Side-chain replacements in a minibinder against an Enterococcus DUF1801 protein

The target was a DUF1801 domain-containing protein from Enterococcus: MNSEKSYTQIKQLIEQETNQAGKSFTVGKFTGIGWLFIQHSPEEPASPLIAVKQYAKTVNIYVPIDENEPPLVEQYAQIFGKSNLGKTCIRISSLTPTRLDALKALVQKIKREAEQSA

The starting design was a 77-residue minibinder: MSFEELVRRRLEEVRREFPELYEEVRRNVEEYLEFYRKKGLQELMRNIEALGDGDPEAAMKVADVFVDAFKEFRRSQ

The site on the target combined strands bearing Val27, Phe30, Tyr62, Cys89 and Arg91 with loops bearing Glu44, Tyr55, Ile65, Glu67, Lys87 and Thr88. It thus mixed nonpolar surface with charges of both signs, and the binder met it mainly through helices 3 and 4. All structures and binding effects described here were computed, and none was measured. Each design was made from the running best and compared with it. Below, residues belong to the binder unless identified as the target's.

Once Q42F+E43R was made, the binder was predicted to grip the target more tightly than the starting design did. In helix 3, Glu43 had sat close to the target's Glu44, pairing like charges. Arg43 kept that contact without the repulsion, while the salt bridge to that glutamate passed from Lys39 to Arg46. Neither Gln42 nor Phe42 touched the target consistently. Charge relief was a plausible explanation, though the replacements were not separated. Both were carried forward.

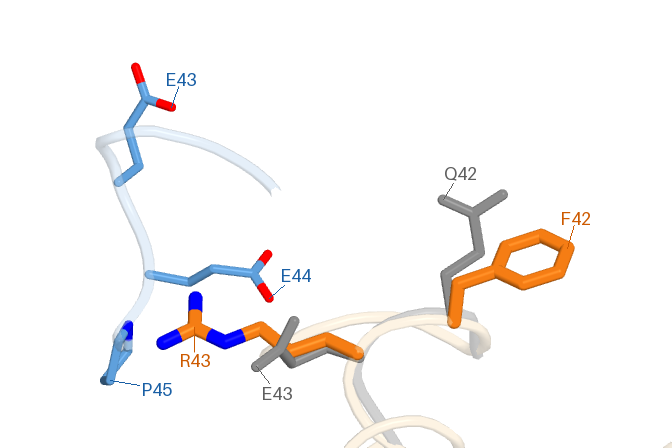
E43R and Q42F are shown near target Glu43, Glu44 and Pro45, with old side chains gray, new ones orange and target residues blue. Dashes in these pictures mark polar contacts in a single prediction; the text counts only contacts that most of the models share.

With F70H introduced, the predicted affinity fell. Phe70, in helix 4, had rested against the target's Ile65 and Glu67, but the histidine variant could not be placed reliably on the target. A more polar ring may have suited that surface poorly. Phe70 stayed.

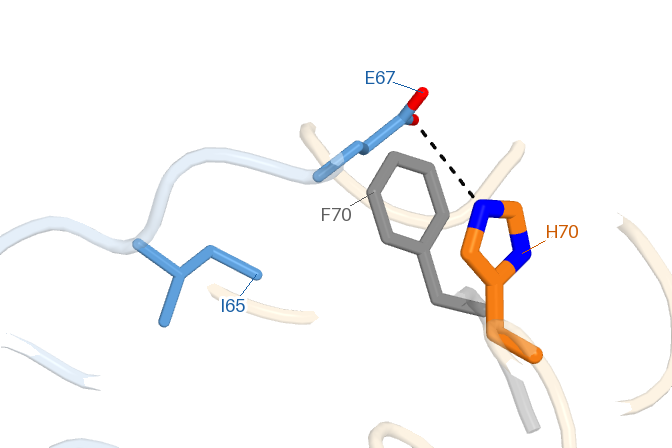
F70H is shown with target Ile65 and Glu67.

Y32L+E49H was predicted to favor complex formation. In helix 3, Glu49 had lain against the target's Phe25, Phe30, Ala51 and Tyr62, and His49 kept these neighbors while adding the target's Pro48. Burying a carboxylate among nonpolar groups is costly, so a ring that can remain neutral probably fitted better. In helix 2, Tyr32 had only grazed the target's Lys29, and Leu32 made no lasting contact, although an indirect contribution remained possible. The pair joined the running best.

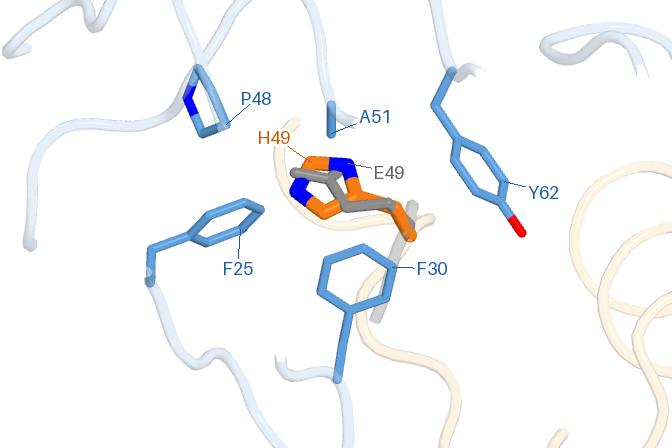
E49H is shown among target Phe25, Phe30, Pro48, Ala51 and Tyr62.

For the V65A+K71F variant, the modelled interface bound better. Lys71, in helix 4, had touched the target's Glu67 and hydrogen-bonded to the backbone of the target's Glu69. Phe71 instead lay across the target's Ile65, Glu67 and Pro71, a reasonable setting for an uncharged side chain. Position 65 of the binder had no stable contact before or after, while Arg43 gained a salt bridge to the target's Glu44. Credit could not be divided, and both replacements were kept.

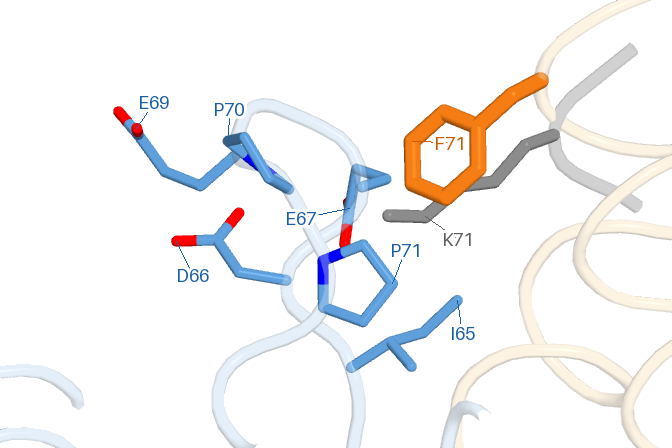
K71F is shown beside target Ile65, Glu67, Glu69 and Pro71.

Once E57G+D64L was made, the binder was expected to grip far more loosely than the running best. Two helix 4 carboxylates disappeared: Glu57 had formed a salt bridge with the target's Arg91, and Asp64 had hydrogen-bonded to the backbone of the target's Lys87. No dependable bound arrangement emerged. Either loss could have mattered, as could glycine's tendency to destabilize helices. The pair was discarded.

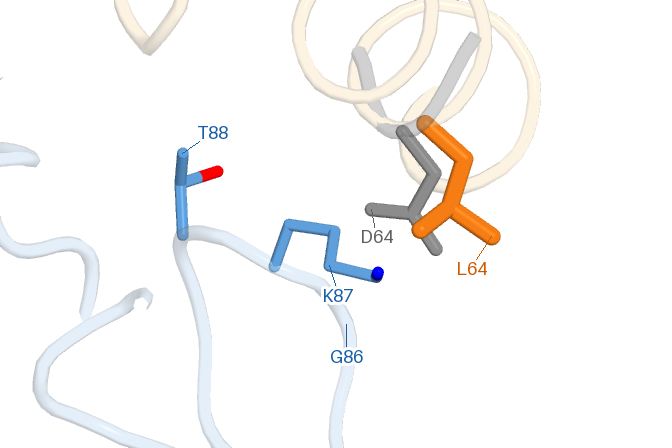
D64L is shown near target Gly86, Lys87 and Thr88, with the variant laid onto the earlier pose.

With H49L+G52S introduced, the computed affinity dropped. His49 had by now been hydrogen-bonding to the target backbone at Pro48 and Leu49, whereas the new leucine simply leaned on the target's Phe30 and Tyr62. Ser52, like the glycine before it in helix 3, hardly reached the target. The binder also shifted, making a single cause hard to identify. Neither replacement was kept.

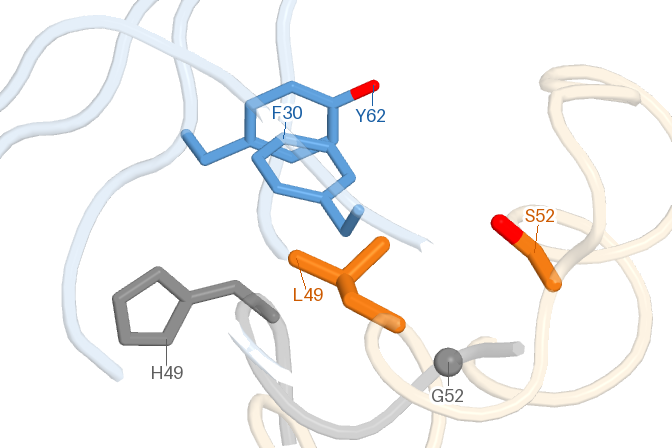
H49L and G52S are shown near target Phe30 and Tyr62, with the old binder laid onto the new pose.

P56V+F71K was predicted to disfavor complex formation. In helix 4, Val56 touched the target's Tyr55 just as Pro56 had. Lys71 recovered hydrogen bonds to the target backbone but gave up the phenylalanine's contacts with the target's Ile65 and Pro71. The returning charge, the missing proline or both may have been responsible, and the running best stood.

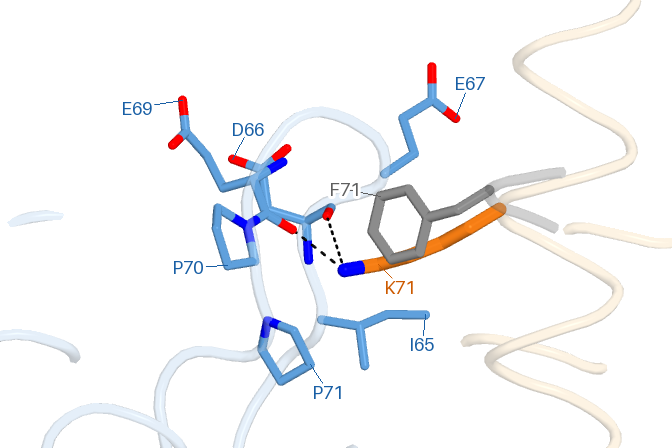
F71K is shown beside target Ile65, Asp66, Glu67, Glu69 and Pro71.

For the A50G variant, the interface was predicted to bind worse. Ala50, in helix 3, had touched the target's Phe25. Gly50 gained a backbone-to-backbone hydrogen bond with the target's Phe30, but Asn47 and His49 lost hydrogen bonds to the target's Ser47 and Pro48. Alanine's methyl group probably helped both packing and helix stability, and it was retained.

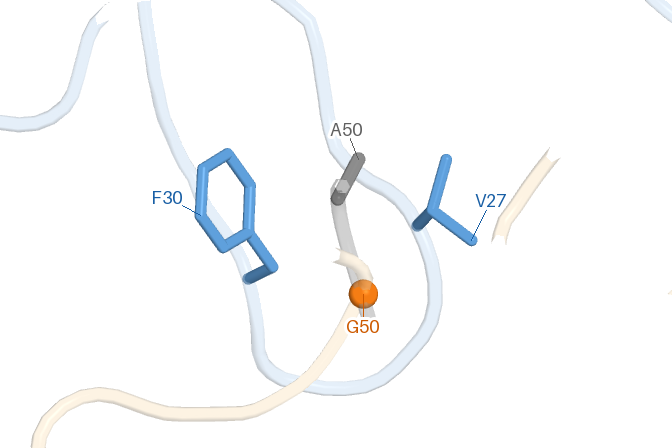
A50G is shown near target Val27 and Phe30, with the old binder laid onto the new pose.

Once P56I was made, the modelled grip became far looser than that of the running best. Ile56 kept proline's contact with the target's Tyr55 and even reached the target's Arg91, so local contacts did not explain the loss. Farther away, Asn47 and His49 lost hydrogen bonds. Proline may have set the start of helix 4 in a way that a branched side chain could not, which would also fit the valine result. Pro56 remained.

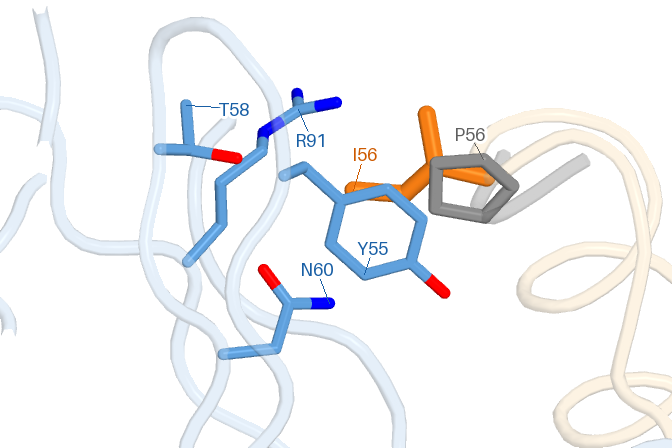
P56I is shown with target Tyr55, Thr58, Asn60 and Arg91.

With M45I introduced, the predicted affinity rose. Met45, in helix 3, had only brushed the target's Ile65, whereas Ile45 settled against the target's Thr88. The binder shifted, bringing Leu41 onto the target's Ile65 and Glu67, with a backbone hydrogen bond to the latter. Some hydrogen bonds from Asn47 and His49 were lost, but the new seating apparently outweighed them. This design became the running best.

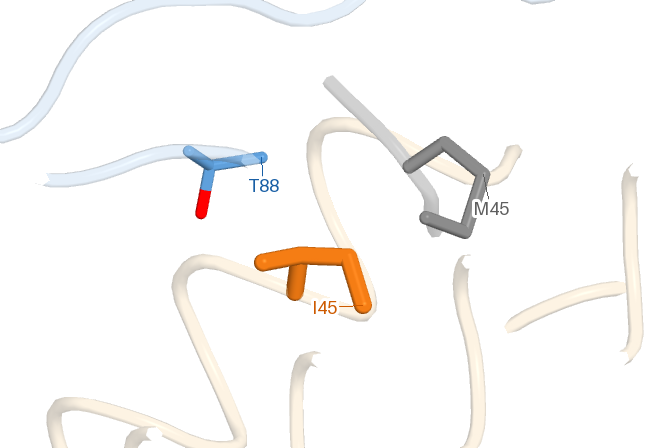
M45I is shown beside target Thr88, with the old binder laid onto the new pose.

V29L favored complex formation in the prediction. Neither valine nor leucine at this helix 2 position made a lasting contact with the target, so the interface offered no explanation. Leucine may have improved the binder's own packing or helix stability. It was carried forward.

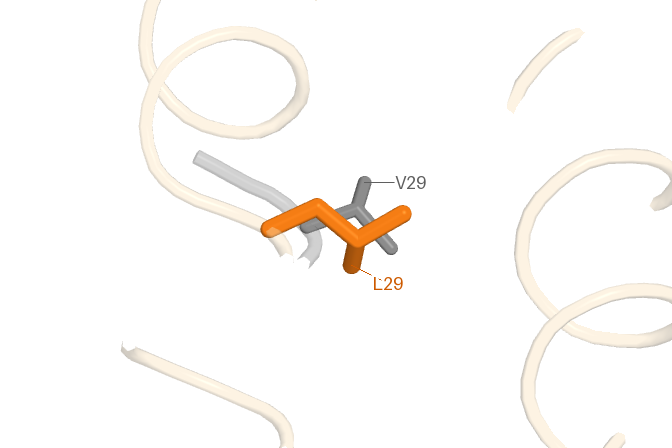
V29L is shown with no target residue close enough to be drawn.

For the H49V+A50N variant, the computed interface bound worse. His49 had touched the target's Tyr62 and Cys89 and hydrogen-bonded to the target's Thr88, while Val49 met only the target's Phe30 and Tyr62. Asn50 kept alanine's neighbors, the target's Val27 and Phe30, but placed a polar amide against them. Either that mismatch or valine's smaller size could have been costly. Both replacements were dropped.

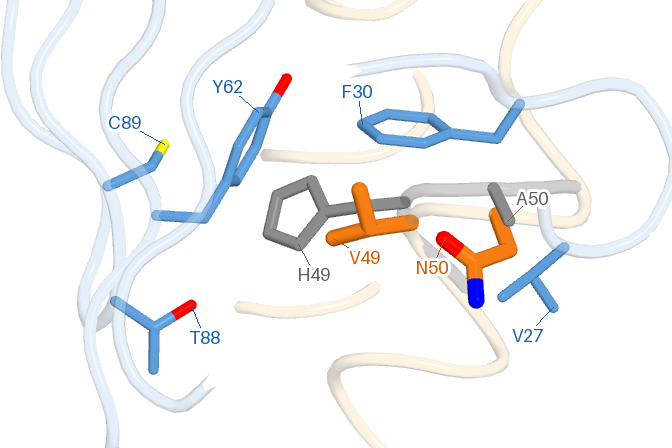
H49V and A50N are shown among target Val27, Phe30, Tyr62, Thr88 and Cys89.

Once F71Q was made, the binder was expected to grip about as tightly as the running best. Gln71 merely skimmed the target's Pro71 and Lys87, giving up the ring's broader packing at little apparent cost. This suggested that avoiding lysine here might matter more than having an aromatic ring. With no gain, Phe71 stayed.

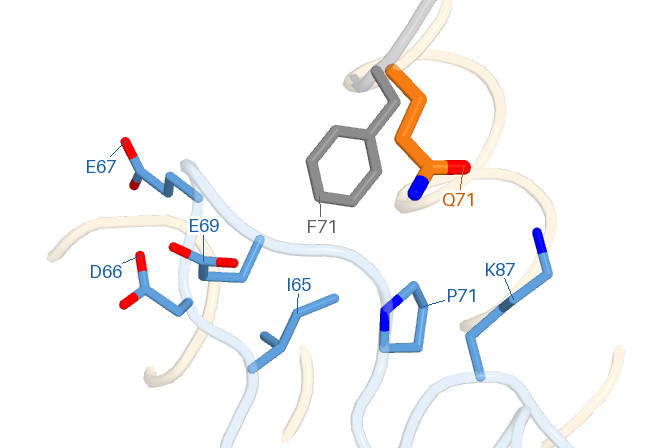
F71Q is shown near target Ile65, Glu67, Pro71 and Lys87.

With F42L+H49L introduced, the modelled affinity fell. Phe42 had come to rest on the target's Leu49 and Pro64, and the smaller Leu42 reached only the proline. Leucine at binder position 49 kept the target's Tyr62 but lost the target's Thr88 and Cys89. Arg46 also let go of that tyrosine. Thinner packing along helix 3 was a plausible cause, and the pair was set aside.

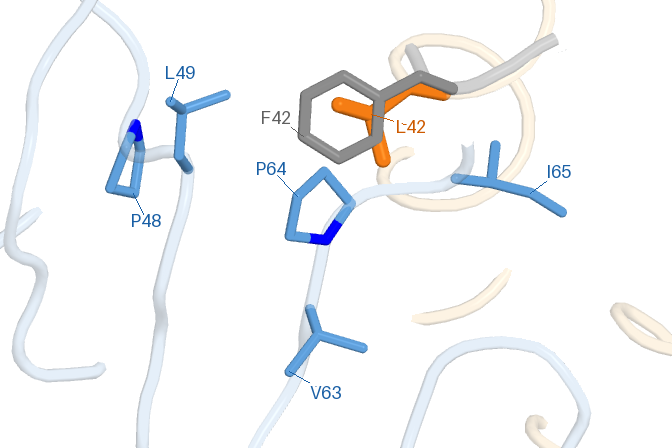
F42L is shown with target Pro48, Leu49, Val63, Pro64 and Ile65.

H49I was predicted to leave complex formation essentially unaffected. Ile49 lay against the target's Phe30 and Tyr62 without histidine's hydrogen bond to the target's Thr88, and Phe42 gained contact with the target's Ile65. That hydrogen bond therefore seemed dispensable when nonpolar packing compensated. His49 remained in the running best.

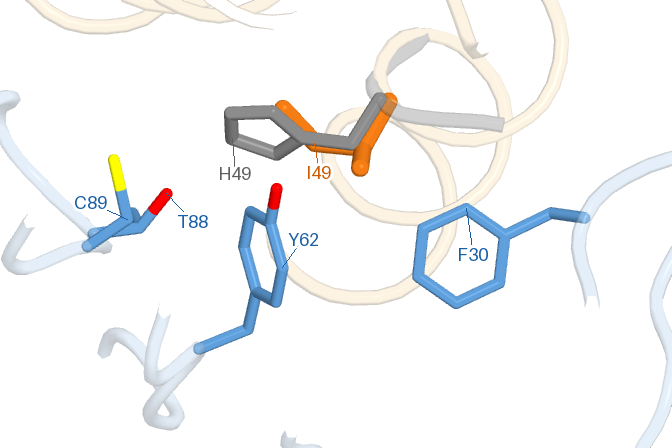
H49I is shown among target Phe30, Tyr62, Thr88 and Cys89.

For the I45M+F70L variant, the predicted binding was about the same. Met45 kept the contact with the target's Thr88, and Leu70 the one with the target's Glu67. That glutamate lost its hydrogen bond with Leu41 but gained one with Tyr36, plus a salt bridge with Arg74. Because isoleucine had earlier outperformed methionine, the replacements may have offset each other. Neither was adopted.

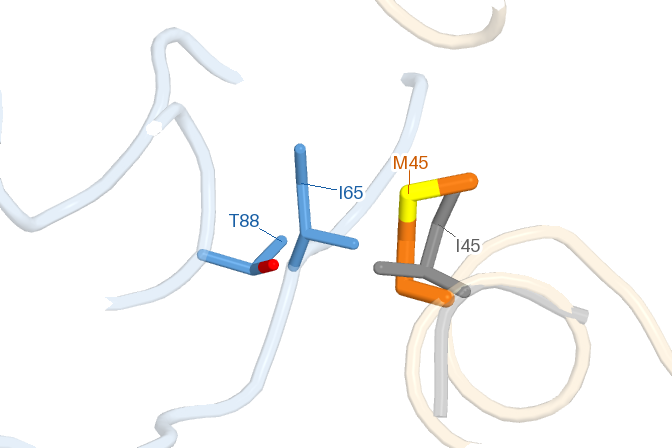
I45M is shown near target Ile65 and Thr88.

Once F42Y+M60W was made, the binder was predicted to hold the target far more loosely. In helix 4, Met60 had fitted against the target's Leu85, Gly86, Cys89 and Arg91. Trp60 touched these and more, and Tyr42 added a hydrogen bond to the backbone of the target's Pro48. However, Arg46 lost the target's Tyr62, and His49 lost the target's Cys89. The added bulk may have disturbed the neighboring fit, and the pair was rejected.

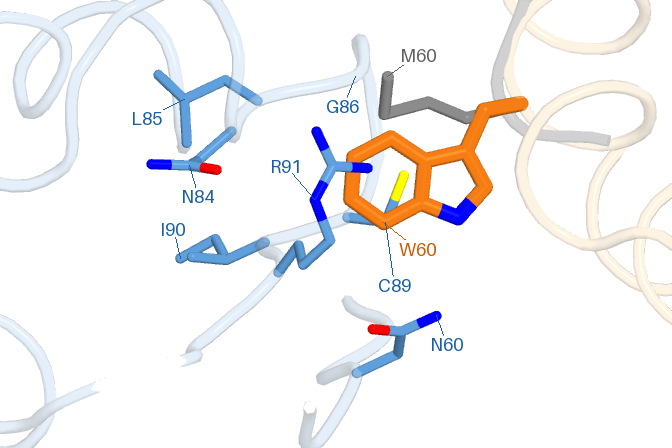
M60W is shown among target Asn60, Asn84, Leu85, Gly86, Cys89, Ile90 and Arg91.

With R43S+V67L introduced, the computed affinity fell sharply. Arg43 had rested on the target's His40 and paired with the target's Glu44, and the short, neutral Ser43 did neither. In helix 4, Leu67 kept valine's contacts with the target's Ile65 and Lys87, yet Leu41 came away from the target's Ile65 and Glu67. Lost charge pairing, crowding by leucine or both could explain the drop. Neither replacement was kept.

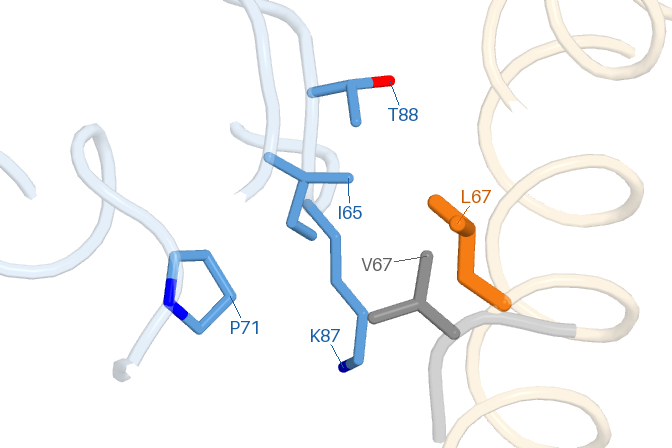
V67L is shown beside target Ile65, Pro71, Lys87 and Thr88.

The best design overall carried V29L+Y32L+Q42F+E43R+M45I+E49H+V65A+K71F and was predicted to bind far better than the start: MSFEELVRRRLEEVRREFPELYEEVRRNLEELLEFYRKKGLFRLIRNIHALGDGDPEAAMKVADAFVDAFFEFRRSQ

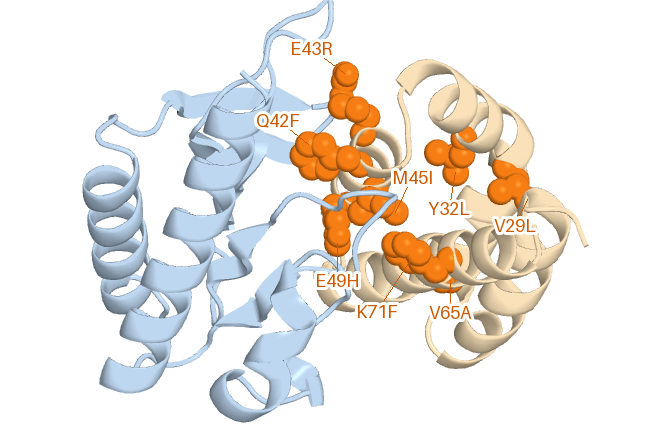
The whole final complex is shown with the target pale blue, the binder pale orange and side chains that differ from the start as orange spheres.

For this target, the predictions favored an interface carried by binder helices 3 and 4. Along helix 3, they favored nonpolar side chains at 41, 42 and 45, with isoleucine at 45 against the target's Thr88, and a positive residue at 43 facing the target's Glu44. Position 49 accepted histidine or isoleucine against the target's Tyr62, and alanine suited position 50 beside the target's Val27 and Phe30. Away from the interface, leucine was preferred to valine at 29.

Along helix 4, the favored pattern was proline at 56, methionine at 60, valine at 67, a nonpolar side chain at 70 and an uncharged one at 71, with Glu57, Asp64 and Asp68 facing the target's Arg91 and Lys87. Single replacements argued against glycine at 50, isoleucine at 56 and histidine at 70. Paired replacements argued, less specifically, against acids at 43 and 49, lysine at 71, removing the acids at 57 and 64, and extra bulk at 60 or 67, even where a larger side chain touched more of the target.